Designing a nanobody against a bacterial plasmid maintenance system killer protein

Target, the plasmid maintenance system killer protein: MIKTFADRRTADIFAGKPVRKGFPGDIIDVARRKLDMLDSVTTLESLKLPPSNRLHLLKGDRKGQHAIWINSQWPLCFVWRDADAYDVEIVDYH

Starting nanobody, numbered sequentially along the chain: QVQLQESGGGLVQAGGSLRLSCAASGTTGNIEAMGWYRQAPGKEREFVATIIIGRPPKYADSVKGRFTISRDNAKNTVYLQMNSLKPEDTAVYYCAVVISDPDNGGLFKDYWGQGTQVTVSS

All structures and binding effects here are computed estimates, untested by experiment.

The first trial makes V98Q in the nanobody's CDR3, where valine rests against target P51 and S52. Does the model give the target a stronger partner than the starting design? No, a far weaker one. No reliable pose emerges, perhaps because the longer, polar glutamine fits poorly against proline.

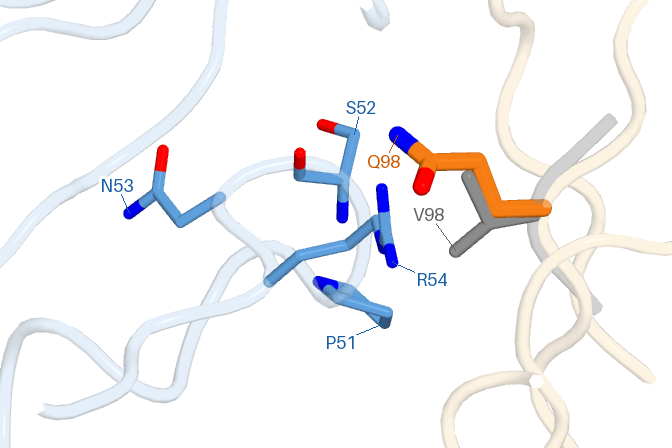
V98Q is overlaid on the earlier pose near target P51, S52 and R54, with the old side chain gray, the new orange and the target blue. Each close-up shows one of several predicted models, with close polar atoms joined by dashes; the description keeps to bonds found in a majority of the models.

CDR3's D110 touches target P51 and hydrogen-bonds to the side chain and backbone of target S52. Which is predicted to bind more strongly, D110N or the current lead, still the starting design? The lead, by far. The variant has no dependable pose, suggesting that these bonds need a charged acceptor.

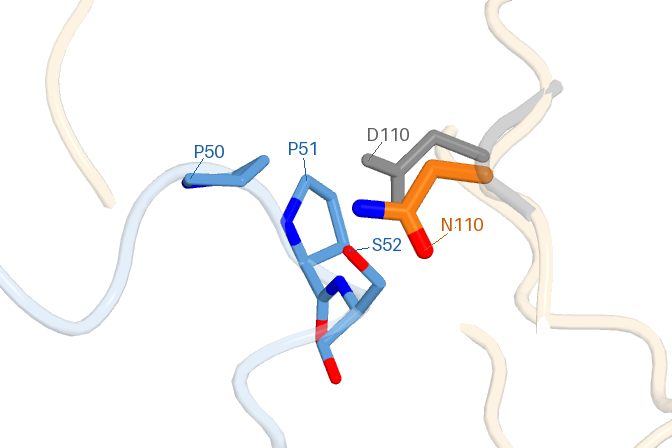
D110N is overlaid on the earlier pose beside target P50, P51 and S52.

In the nanobody, Y59 (CDR2) grazes target K48, and N104 (CDR3) grazes target D26. F108 (CDR3) lies against target S52, R54, W69, N71 and S72, with a backbone hydrogen bond to I70. Is predicted binding stronger or weaker with Y59Q/N104Y/F108L? Much weaker. The model cannot place this variant reliably. Losing the well-surrounded ring is a plausible cause, but the substitutions are not tested separately.

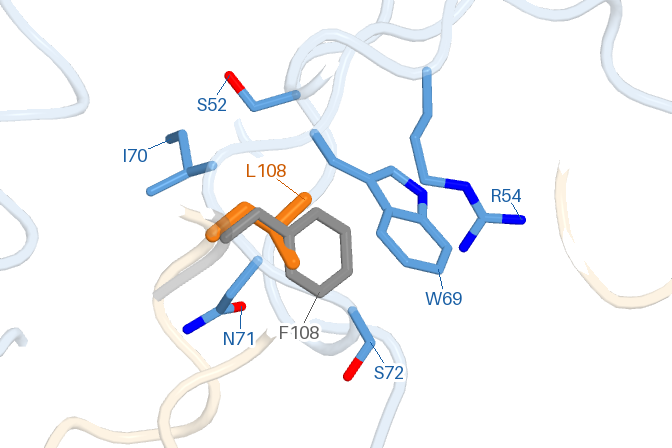
F108L is shown among target S52, R54, W69, I70, N71 and S72.

Y59F/N104E/F108I changes the same three residues. How should its predicted binding rank against the current lead? Far below. Again the pose is uncertain. Neither leucine nor isoleucine reproduces a flat aromatic face at 108, though the accompanying substitutions may also matter.

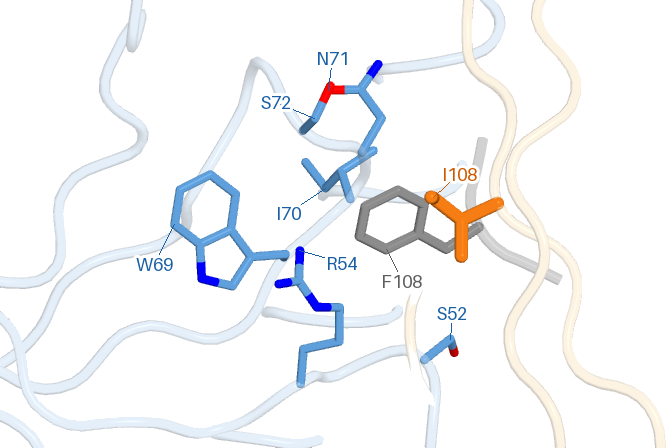
F108I is overlaid on the earlier pose among target S52, R54, W69 and N71.

CDR3's L107 nestles against target I27, V30 and I70. Is L107E expected to give the target a stronger partner? Yes, and it becomes the current lead. Glutamate keeps the V30 contact and forms a salt bridge with target R33, which probably outweighs the lost hydrophobic packing.

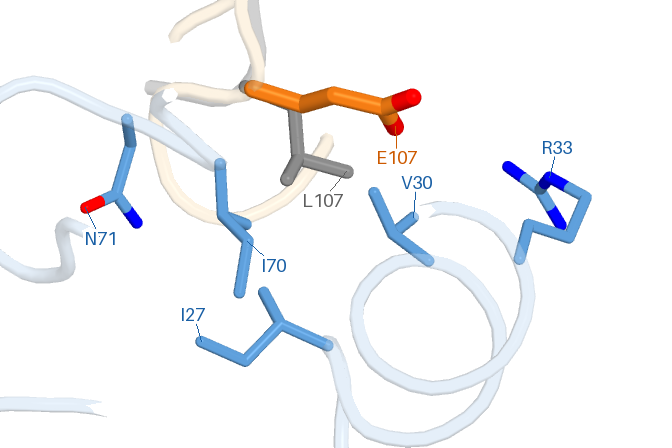
L107E is shown near target I27, V30, R33 and I70.

Next door, G106 only brushes target I70 and N71. Which binds more strongly in the model, G106A or the current lead? The lead, by a wide margin. The variant finds no convincing pose. Such light contacts explain little, but the loop may need backbone angles that glycine adopts most easily.

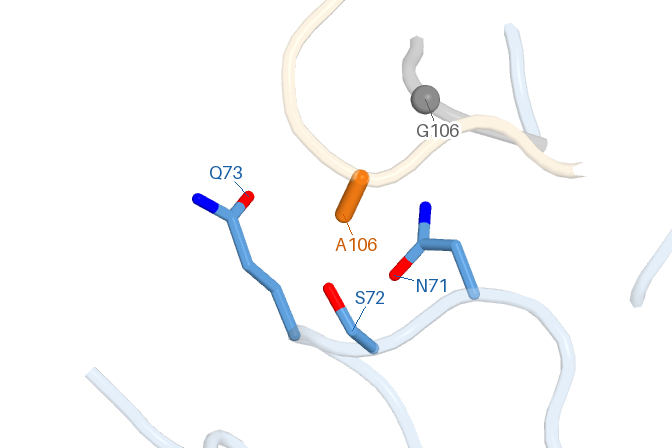
G106A is shown beside target N71, S72 and Q73.

D110E returns to the aspartate that bonds with target S52. Stronger or weaker predicted binding? Far weaker, with no reliable pose. Glutamate keeps the charge but adds length, while asparagine kept the size without the charge, so the site appears to need both of aspartate's properties.

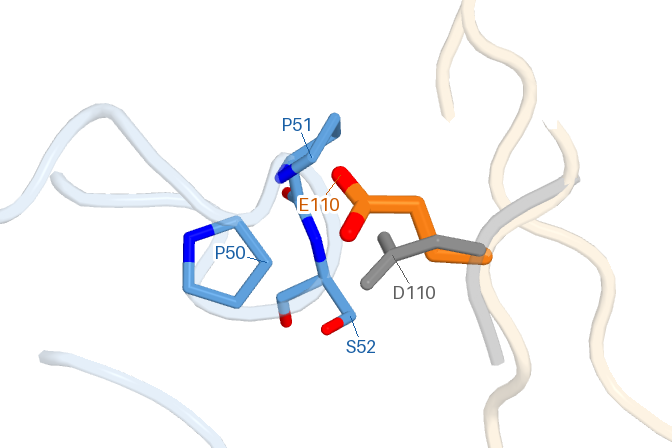
D110E is overlaid on the earlier pose beside target P50, P51 and S52.

CDR3's G105 hydrogen-bonds through its backbone to target N71. Where does G105L rank against the current lead in predicted binding? Far below it. The model settles on no clear arrangement, possibly because leucine crowds or reshapes this glycine-rich stretch.

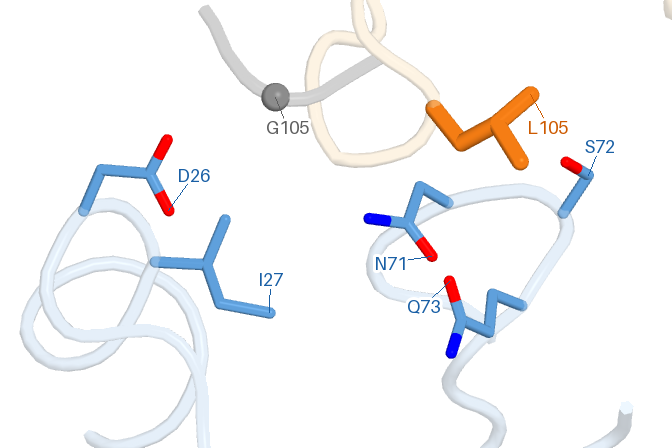
G105L is overlaid on the earlier pose near target D26, I27 and N71.

CDR2's K58 hydrogen-bonds to the backbone of target L55. Does K58D make a stronger predicted partner? Yes, and it joins L107E in the current lead. Aspartate forms a salt bridge with target K48, likely turning repulsion between lysines into attraction. Meanwhile, a backbone bond between nanobody G106 and target S72 appears, and the one between nanobody F108 and target I70 disappears.

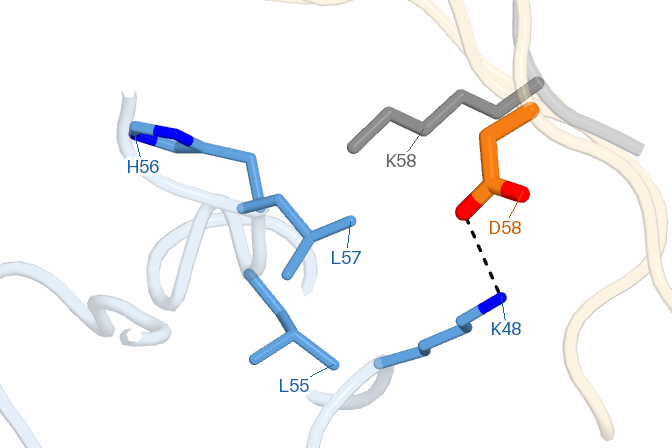
K58D is shown near target K48, L55, H56 and L57.

In CDR2, I52 leans on target R54 and I53 barely reaches it, while CDR3's N104 now has no steady contact. Which is predicted to bind better, I52F/I53T/N104D or the current lead? The lead, by a large margin. F52 still meets target R54, but T53 and D104 make no lasting contact. Nanobody R55 loses its hydrogen bond to target H56, and other contacts shift. The interface may be displaced, though no single substitution can be blamed.

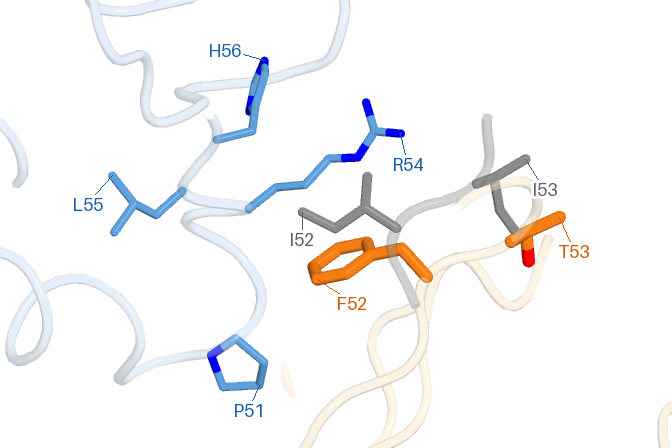
I52F/I53T is shown near target P51, R54, L55 and H56.

I52R alone replaces the isoleucine lying against target R54. Is modeled binding stronger or weaker? Much weaker. No trustworthy pose results, plausibly because the new arginine is repelled by target R54 and nearby nanobody R55.

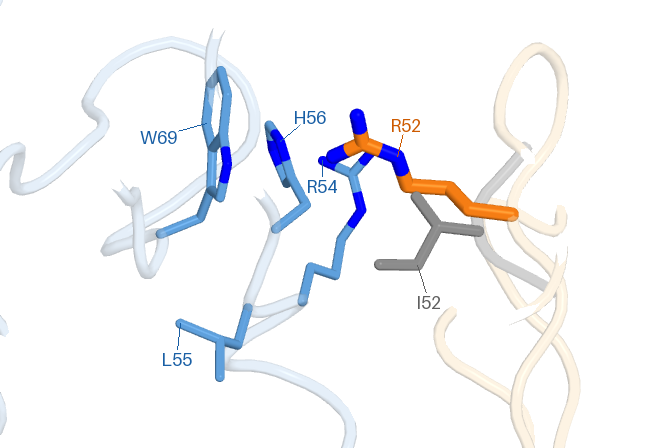
I52R is overlaid on the earlier pose near target R54, H56 and W69.

CDR1's E32 also sits against target R54. How should E32R rank against the current lead in predicted binding? Below it. Arginine still touches R54 and adds a hydrogen bond through its backbone, but exchanging a complementary charge for a like one probably costs more than that gains.

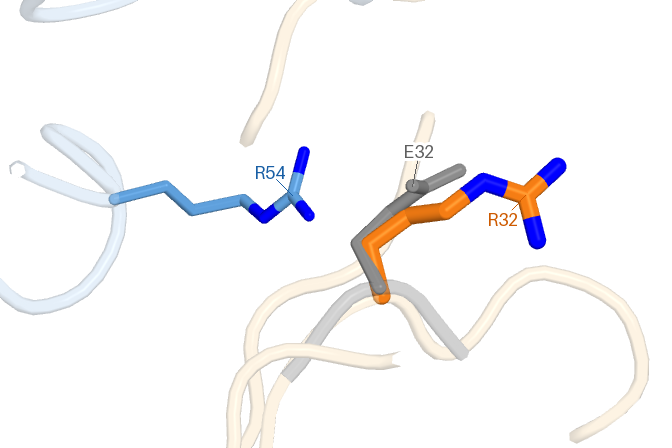
E32R is shown beside target R54.

CDR3's S100 has no steady contact with the target. Is S100E predicted to make a stronger partner? Yes, and it is added to the current lead. The longer glutamate reaches target S72 and hydrogen-bonds to its side chain and backbone. This anchor, with nanobody E107 engaging target V30 and R33 in this model, seems to outweigh the backbone bonds lost by nanobody G105 and G106.

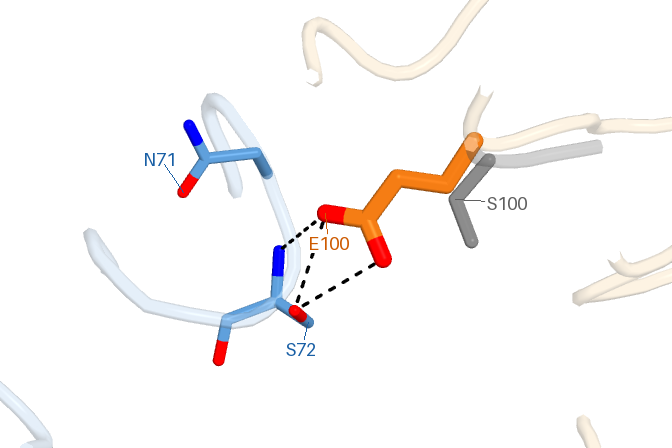
S100E is shown beside target N71 and S72.

Nanobody D58 holds the salt bridge to target K48. Which is expected to bind more strongly, D58W or the current lead? The lead, by far. Tryptophan lies against target K48 and H56 but cannot form a salt bridge. With lysine also trailing aspartate here, negative charge appears to matter more than contact area.

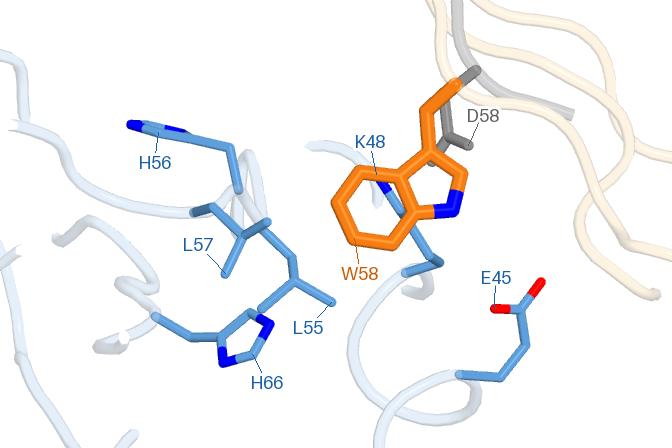
D58W is shown near target E45, K48 and H56.

At the base of CDR3, A96 touches target P51. Is predicted binding stronger or weaker with A96G? Neither; it is about equal, and the lead keeps alanine. Glycine loses the contact, but the methyl group probably contributes little when other nanobody residues also surround that proline.

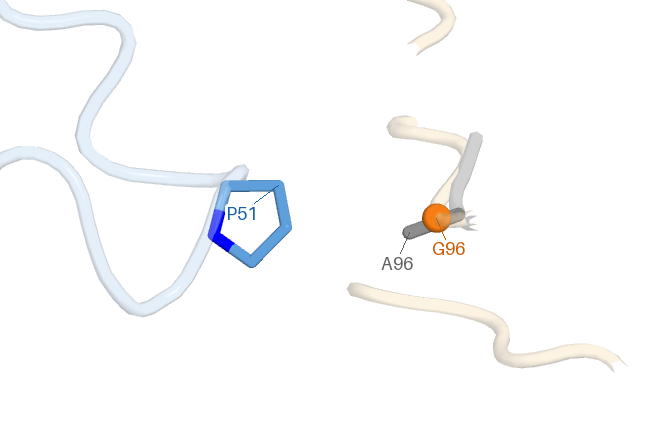
A96G is shown beside target P51.

Nanobody I52 rests on target R54, E107 touches target V30 and pairs with R33, and CDR3's K109 grazes target S52. How should I52E/E107T/K109S rank against the current lead in predicted binding? Above it, so all three are kept. E52 forms a salt bridge with target R54 and a hydrogen bond to H56, and nanobody E32 now pairs with R54 too. T107 gives up the R33 bridge but contacts target I27 and V30, while S109 still only grazes S52. Better charge matching around R54 is a likely reason, although no substitution is isolated.

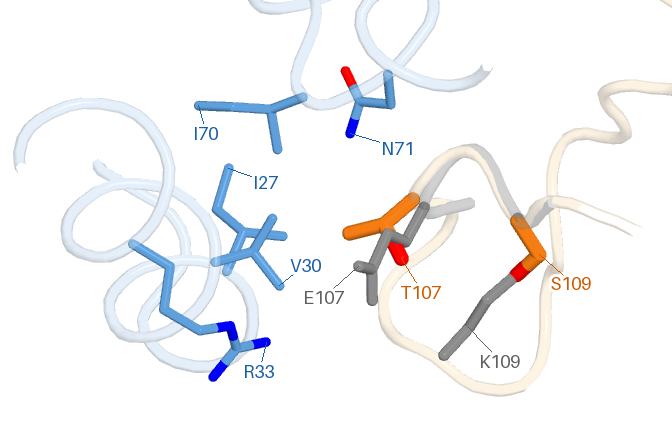
E107T/K109S is shown with target I27, V30, R33, I70 and N71.

This is the best design overall, carrying I52E/K58D/S100E/L107T/K109S relative to the start, with a confidently modeled interface and far stronger predicted binding: QVQLQESGGGLVQAGGSLRLSCAASGTTGNIEAMGWYRQAPGKEREFVATIEIGRPPDYADSVKGRFTISRDNAKNTVYLQMNSLKPEDTAVYYCAVVIEDPDNGGTFSDYWGQGTQVTVSS

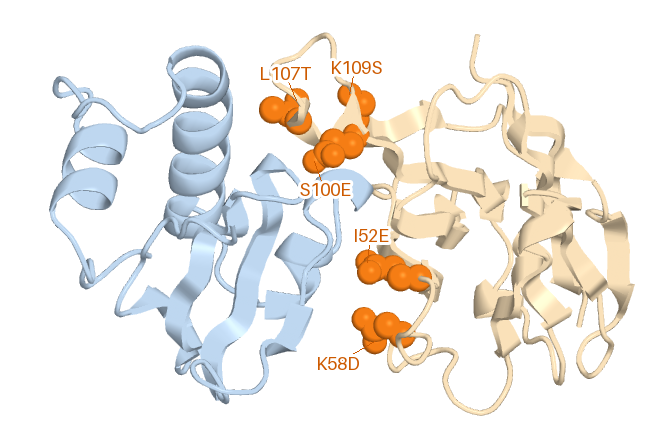
The final complex shows the target in pale blue, the nanobody in pale orange and the changed side chains as orange spheres.

The predictions favor a binder that keeps close packing around target L49, P51 and S52, supplied by framework Y37 and W112 together with V98 and, specifically, aspartate at 110. They also favor retaining the aromatic F108 near target R54 and W69, and glycines at 105 and 106, while position 96 tolerates alanine or glycine.

Around that core, the models prefer acidic nanobody side chains: D58 for target K48, E100 for target S72, and E32 and E52 for target R54. Position 107 can use glutamate to reach target R33 or, in the final combination, threonine against I27 and V30. The predictions argue against arginine at 32 or 52, lysine or tryptophan at 58, glutamine at 98, and even conservative changes at 106 or 110.